Designing a minibinder for a Caudoviricetes MSP domain-containing protein

The target is an MSP domain-containing protein from unclassified Caudoviricetes, possibly one domain of it: MPSMEFVILIILQGDKIIHENPGCFDIWTVNKNGKTLVTVRNTTTEEYIFEDLPIKVMSTKAPYITIRAEETS

The starting design is a 94-residue minibinder: HDSEEELRLDLKEIEKLIRLLRREGLIKSERQAEFHRAVFKRAREIAVEKGLSHEERKRLMRMAARRAIRKVKREKLPPMMFLEIFWAIVMRRL

All structures and changes in binding described here are computed, and none has been checked by experiment.

Can you tell whether L7K damages the interface between binder and target? No, binding is predicted to hold, so the starting design remains the incumbent, the best design so far. Leu7 lies in the binder's first helix and makes no lasting contact with the target. Neither does the lysine, which probably explains why the added charge matters so little.

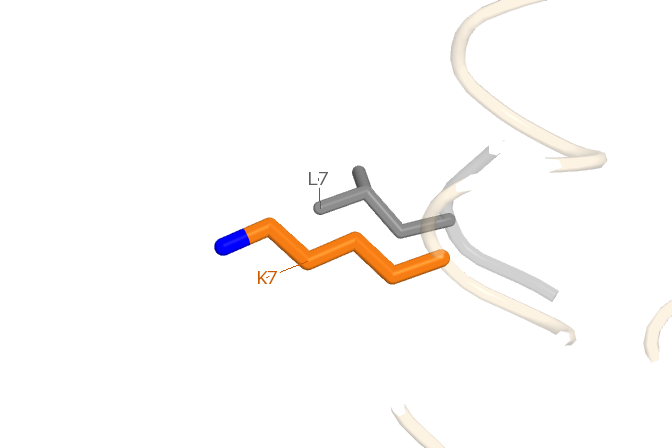
L7K is shown with the old side chain in gray and the new one in orange; target residues would be blue, but none is near enough to draw. Throughout, dashed lines are the polar contacts of just the one model drawn; only those that persist from model to model count as bonds in the text.

Is the V39F mutant a weaker or stronger partner for the target? Much weaker, the prediction says. Val39, in the binder's second helix, rests against the target's Ile8 and Pro22. With phenylalanine there, the binder can no longer be placed reliably on the target. The ring may be too bulky for a space that suits a small, branched side chain.

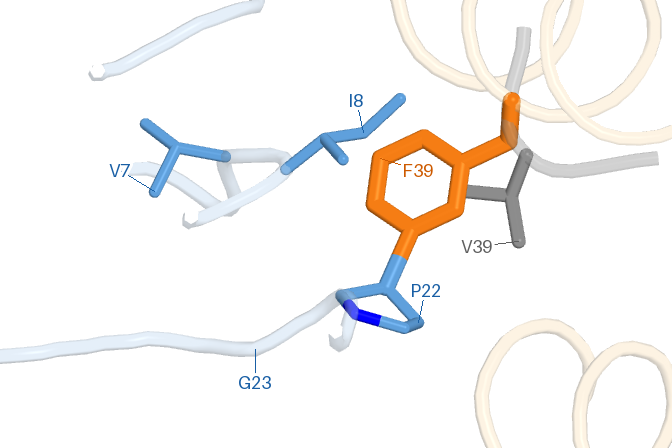
V39F is shown with the target's Val7, Ile8, Pro22 and Gly23.

What's the binding verdict on F35L+R42V? Very unfavorable, with far weaker binding predicted. Both positions are in the second helix, where Phe35 lies against the target's Phe6, Val7 and Pro63, and Arg42 forms a salt bridge with the target's Glu20. Leucine offers less surface than the ring, and valine cannot pair with a charge. The mutant has no dependable bound model, and either replacement could be responsible.

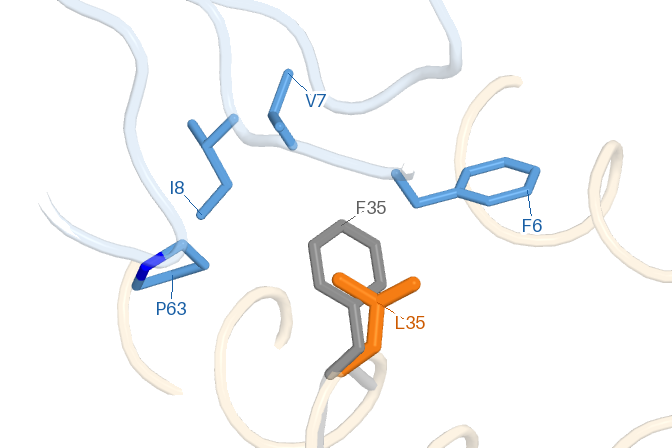
F35L, from the mutant overlaid on the earlier design's pose, is shown with the target's Phe6, Val7, Ile8 and Pro63.

Does V39T harm the interface? Yes, binding is expected to suffer. Threonine has nearly the shape of valine but swaps a methyl group for a hydroxyl. The mutant's position on the target is uncertain, but a polar group would plausibly be ill at ease against the target's Ile8 and Pro22, whose side chains offer it no hydrogen bond.

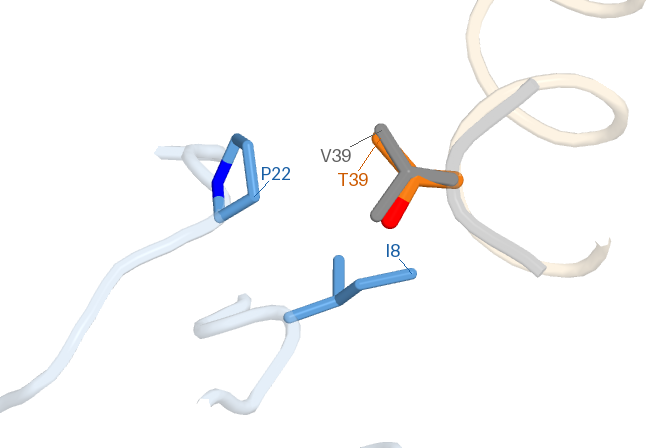
V39T is shown with the target's Ile8 and Pro22.

Does W87F make a weaker or a stronger partner? Weaker, by prediction. Trp87, in the binder's fourth helix, lies along the target's Glu20, Asn21 and Pro22 and hydrogen-bonds to the backbone of Glu20. Phenylalanine is still aromatic, but it is smaller and lacks the ring NH that donates such a bond. Either difference could matter, and no reliable bound arrangement emerges to distinguish them.

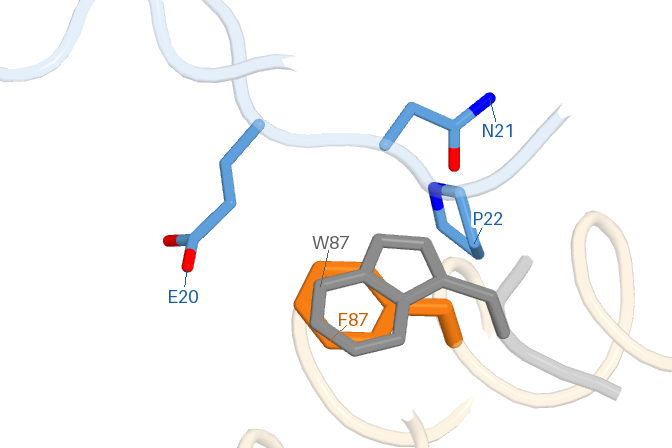
W87F is shown with the target's Glu20, Asn21 and Pro22.

What's the verdict on F35Y+E84A? Unfavorable, as modelled binding weakens. Tyrosine adds a hydroxyl to a ring that sits among the target's nonpolar Phe6, Val7 and Pro63. Alanine cuts short Glu84, which reaches from the binder's fourth helix to the target's Gly23. The mutant's placement is unresolved, and the loss cannot be assigned to one replacement.

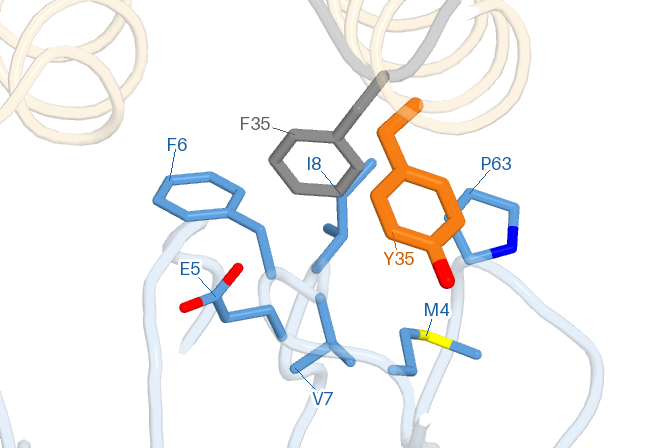
F35Y is shown with the target's Met4, Glu5, Phe6, Val7, Ile8 and Pro63.

Would you say that V39L damages the interface? Yes, the predicted binding declines. Leucine is nonpolar like valine, but it is longer and branches farther from the backbone. The model no longer settles on a clear complex. Together with the phenylalanine and threonine results, this suggests that the spot by the target's Ile8 and Pro22 is selective about shape as well as polarity.

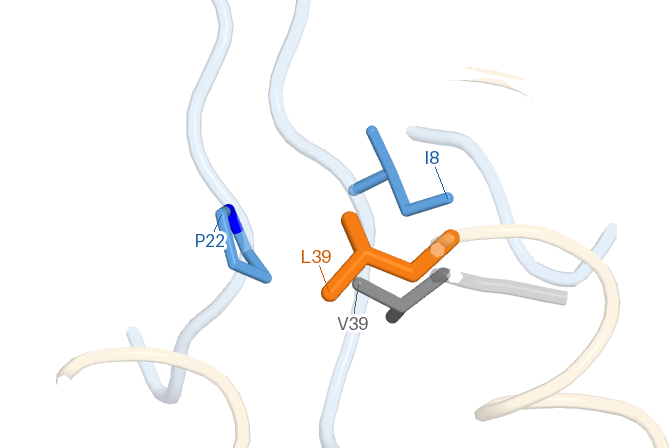
V39L is shown with the target's Ile8 and Pro22.

Is E84L a weaker or stronger partner for the target? Weaker, according to the computation. The binder's Glu84 touches the target's Gly23 without forming a salt bridge, so a nonpolar side chain might seem a reasonable substitute. Yet the leucine mutant has no trustworthy docking position. The contacts do not explain the loss, though removing the charge is evidently not enough to help.

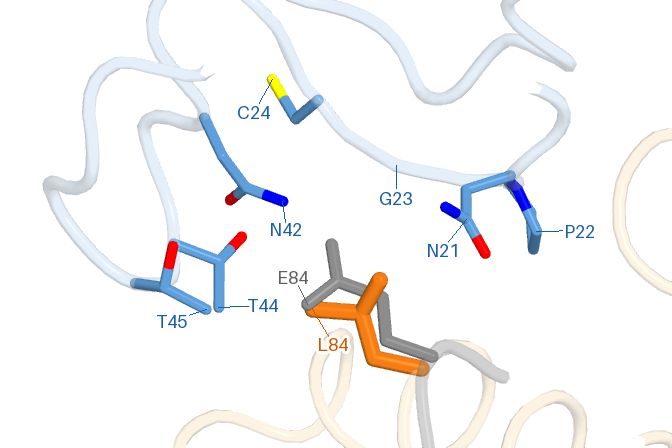
E84L is shown with the target's Asn21 through Cys24, Asn42, Thr44 and Thr45.

What's the binding verdict on L83A? Favorable, with stronger binding predicted. Leu83, in the fourth helix, only grazes the target's Pro22, whereas the smaller alanine sits against it. Elsewhere, the binder's Arg31 gains a salt bridge with the target's Glu5. Trimming the side chain may let the helix settle more snugly. This mutant becomes the incumbent, and Ala83 is carried forward.

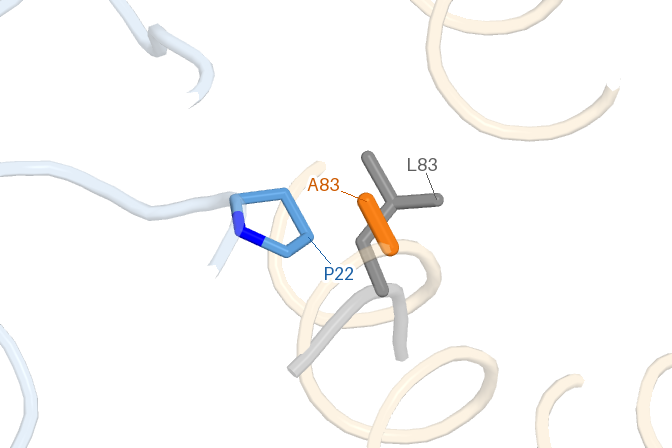
L83A is shown with the target's Pro22.

Does E84D hurt the incumbent's interface? Yes, binding is predicted to suffer. Aspartate keeps the charge on a shorter side chain and exchanges the contact with the target's Gly23 for a hydrogen bond to its Asn21. Meanwhile, the binder's Trp87 loses the hydrogen bond that it makes to Asn21 in the incumbent. The new bond thus seems to come at the expense of existing interactions.

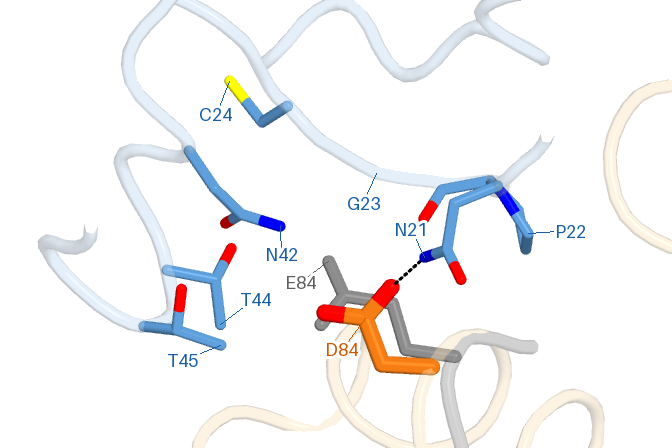
E84D is shown with the target's Asn21 through Cys24, Asn42, Thr44 and Thr45.

Is the A38W mutant a weaker or a stronger partner? Far weaker, the model indicates. Ala38, in the second helix, just brushes the target's Ile8, Pro63 and Tyr64. Such light contact could suggest room to grow, but with tryptophan no convincing complex is found. The gap is probably much too small for a double ring.

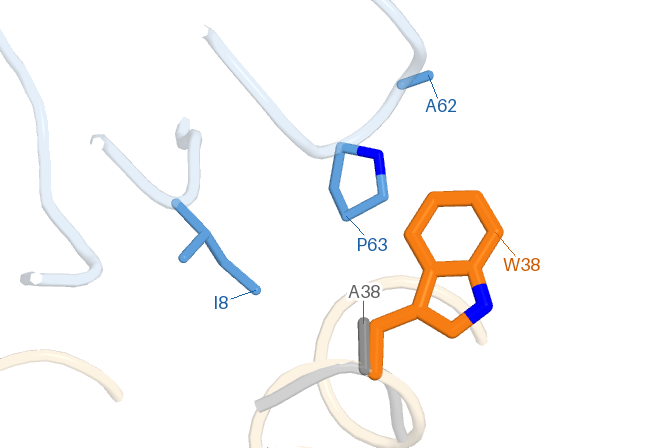
A38W is shown with the target's Ile8, Ala62 and Pro63.

How does the verdict fall on F35M+E84Q? Unfavorably, with weaker computed binding. In the incumbent, Phe35 touches the target's Phe6 and Val7; methionine keeps Phe6, gives up Val7 and reaches Glu5 and Pro63. Gln84 retains the contact with the target's Gly23 and adds hydrogen bonds to its Asn42 and Thr44. The binder's His36 and Val39 now meet the target's Phe6, while the binder's Met80 leaves that residue for the target's Met4. This reshuffling may outweigh the new bonds, but the two replacements cannot be judged separately.

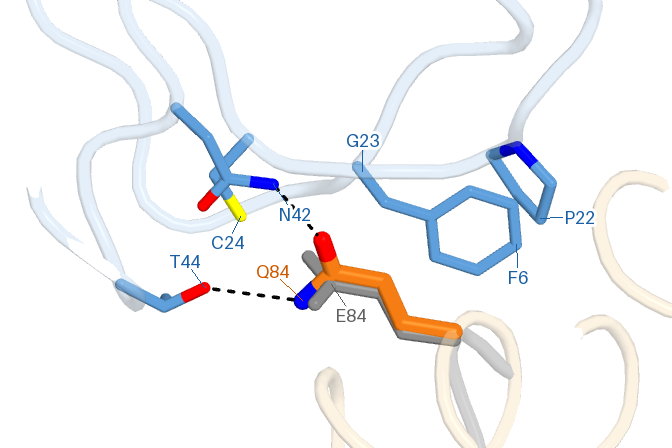
E84Q is shown with the target's Phe6, Pro22, Gly23, Cys24, Asn42 and Thr44.

Can you tell whether V39A+M81I damages the interface? Yes, and badly, by prediction. Alanine removes the methyl groups with which Val39 meets the target's Ile8 and Pro22. In the fourth helix, isoleucine replaces the flexible Met81, which touches the target's Thr44, with a shorter, branched side chain. The binding position becomes uncertain. A cavity at position 39 would fit the earlier results there, but M81I may contribute too.

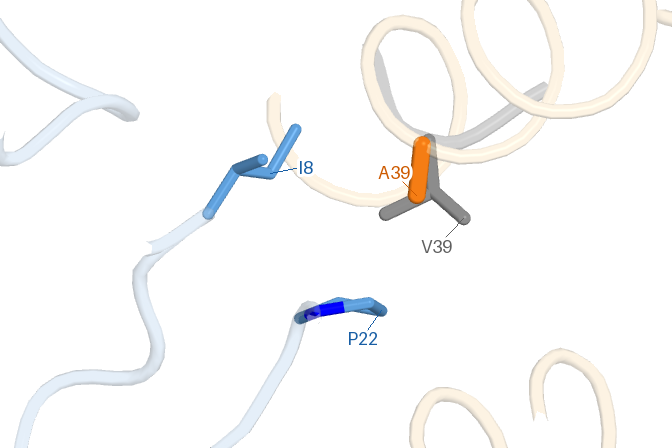
V39A is shown with the target's Ile8 and Pro22.

Does E84S give the target a weaker or stronger partner? A weaker one, the prediction suggests. Serine forms a hydrogen bond to the backbone of the target's Pro22 but loses glutamate's contact with Gly23. As with aspartate, a short polar side chain finds a bond and still fares worse, which hints that reach matters at this position.

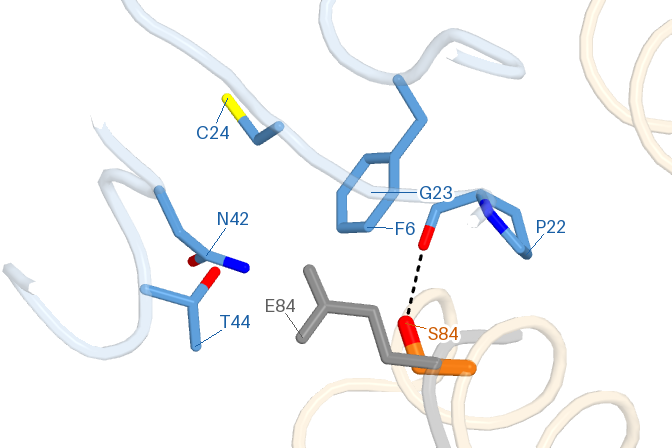
E84S is shown with the target's Phe6, Pro22, Gly23, Cys24, Asn42 and Thr44.

What's the verdict on W87T? Strongly unfavorable, with much weaker binding expected. The incumbent's Trp87 covers the target's Glu20, Asn21 and Pro22, and hydrogen-bonds to both the Glu20 backbone and Asn21. Threonine is too small to span that stretch, and the mutant cannot be positioned with confidence. The milder loss with phenylalanine, although on an earlier incumbent, suggests that ring surface is part of what tryptophan supplies.

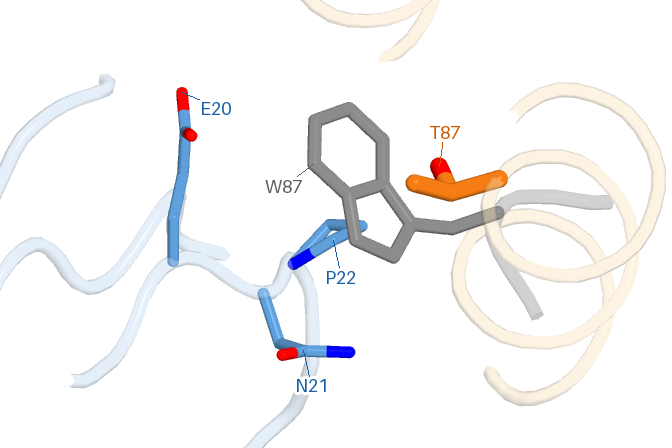
W87T is shown with the target's Glu20, Asn21 and Pro22.

Would I46R damage the interface? No, it is predicted to benefit binding. Ile46, in the second helix, scarcely reaches the target's Glu20. Arginine lies against that residue and forms a salt bridge with it, as the binder's Arg42 does a helical turn away. A long, positive side chain seems a better match for this acidic spot. The mutant becomes the incumbent, carrying Arg46 along with Ala83.

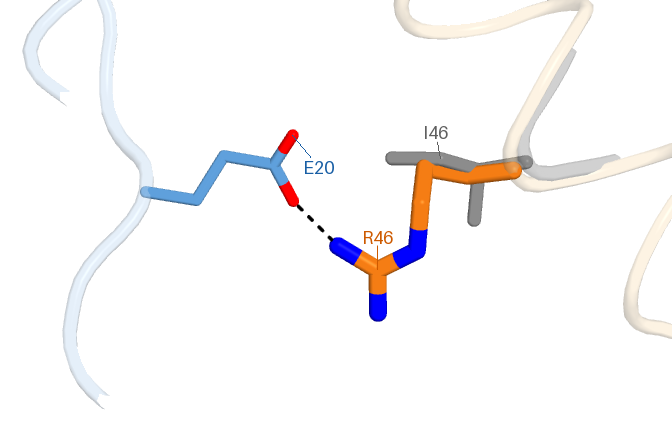
I46R is shown with the target's Glu20.

Is M80I+E84M a weaker or stronger partner for the target? Much stronger, in the model. Met80 touches the target's Phe6, and isoleucine keeps that contact while adding Gly23 and Cys24. Met84 stays against the target's Gly23 and extends to its Thr44. Elsewhere, the binder's Phe35 gains the target's Pro22 as Val39 loses it, and Arg46 keeps its salt bridge but no longer nestles against Glu20.

The fourth helix appears to form a broader nonpolar face. Methionine's long, flexible chain might fit where leucine's branched one did not, but neither replacement is tested alone, so the credit belongs to the pair. Both pass into the new incumbent.

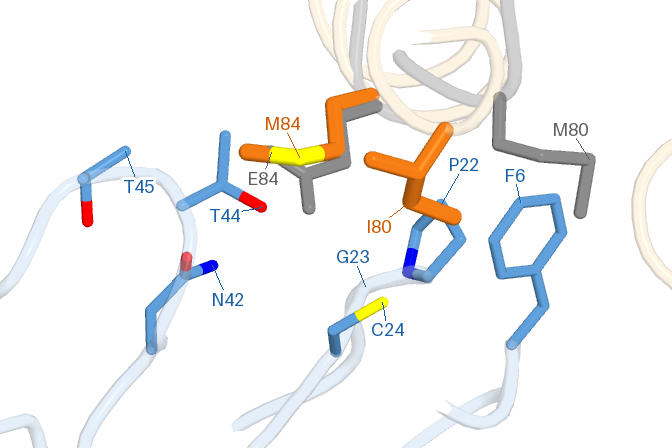
M80I+E84M is shown with the target's Phe6, Pro22, Gly23, Cys24, Asn42, Thr44 and Thr45.

What's the binding verdict on F35I? Very unfavorable, with far weaker binding predicted. The incumbent's Phe35 spans the target's Phe6, Val7 and Pro22, while isoleucine retains only Phe6. The binder's Val39 and Ala83 pick up contact with that same residue, and its Ile80 loses the target's Gly23. Here position 35 changes alone, and the result suggests that a broad, flat ring holds this region in a way that a branched side chain cannot.

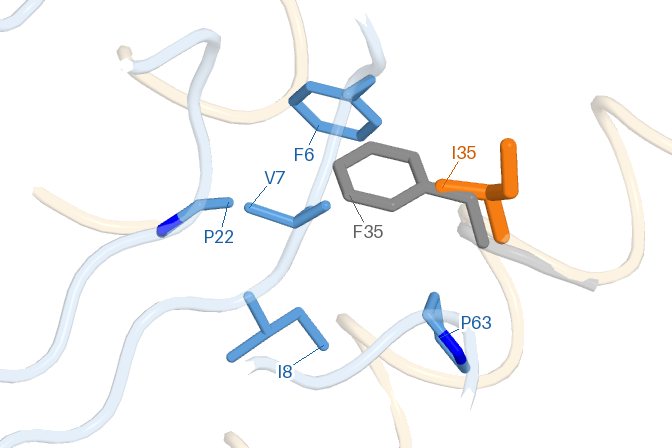
F35I is shown with the target's Phe6, Val7, Ile8, Pro22 and Pro63.

The best design overall carries I46R+M80I+L83A+E84M. It has a confidently modelled interface and is predicted to bind far better than the starting design: HDSEEELRLDLKEIEKLIRLLRREGLIKSERQAEFHRAVFKRARERAVEKGLSHEERKRLMRMAARRAIRKVKREKLPPIMFAMIFWAIVMRRL

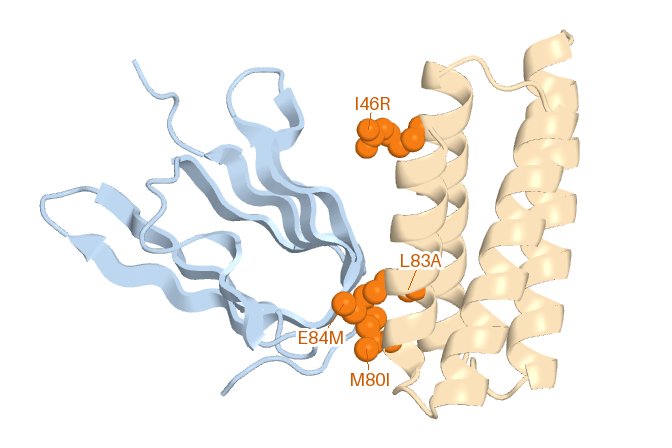
The final complex is shown with the target in pale blue, the binder in pale orange and the side chains that differ from the start as orange spheres.

What does this target want from a binder? The predictions favor a closely fitted, mostly nonpolar face built from the second and fourth helices. On the second, they favor phenylalanine at position 35 against the target's Phe6, Val7 and Pro22, a small residue at 38 beside its Pro63, and valine at 39 against its Ile8. Positive charges complement the target's acidic residues, with the binder's Arg31 meeting Glu5 and its Arg42 and Arg46 meeting Glu20.

On the fourth helix, they favor tryptophan at 87, which both covers the target's Glu20 to Pro22 and bonds to its backbone, and alanine at 83 against Pro22. The binder's Ile80 and Met84 are favored together, covering the target's Phe6, Gly23, Cys24 and Thr44. Its Pro79 and Met81 add contact with Phe6 and Thr44, respectively, though neither is tested alone.

The predictions argue against bulk at 38, larger or polar side chains at 39, and giving up the ring at 35 or the tryptophan at 87. At 84, they disfavor leucine as a lone replacement, as well as short polar residues, whose new hydrogen bonds do not appear to repay the contacts lost.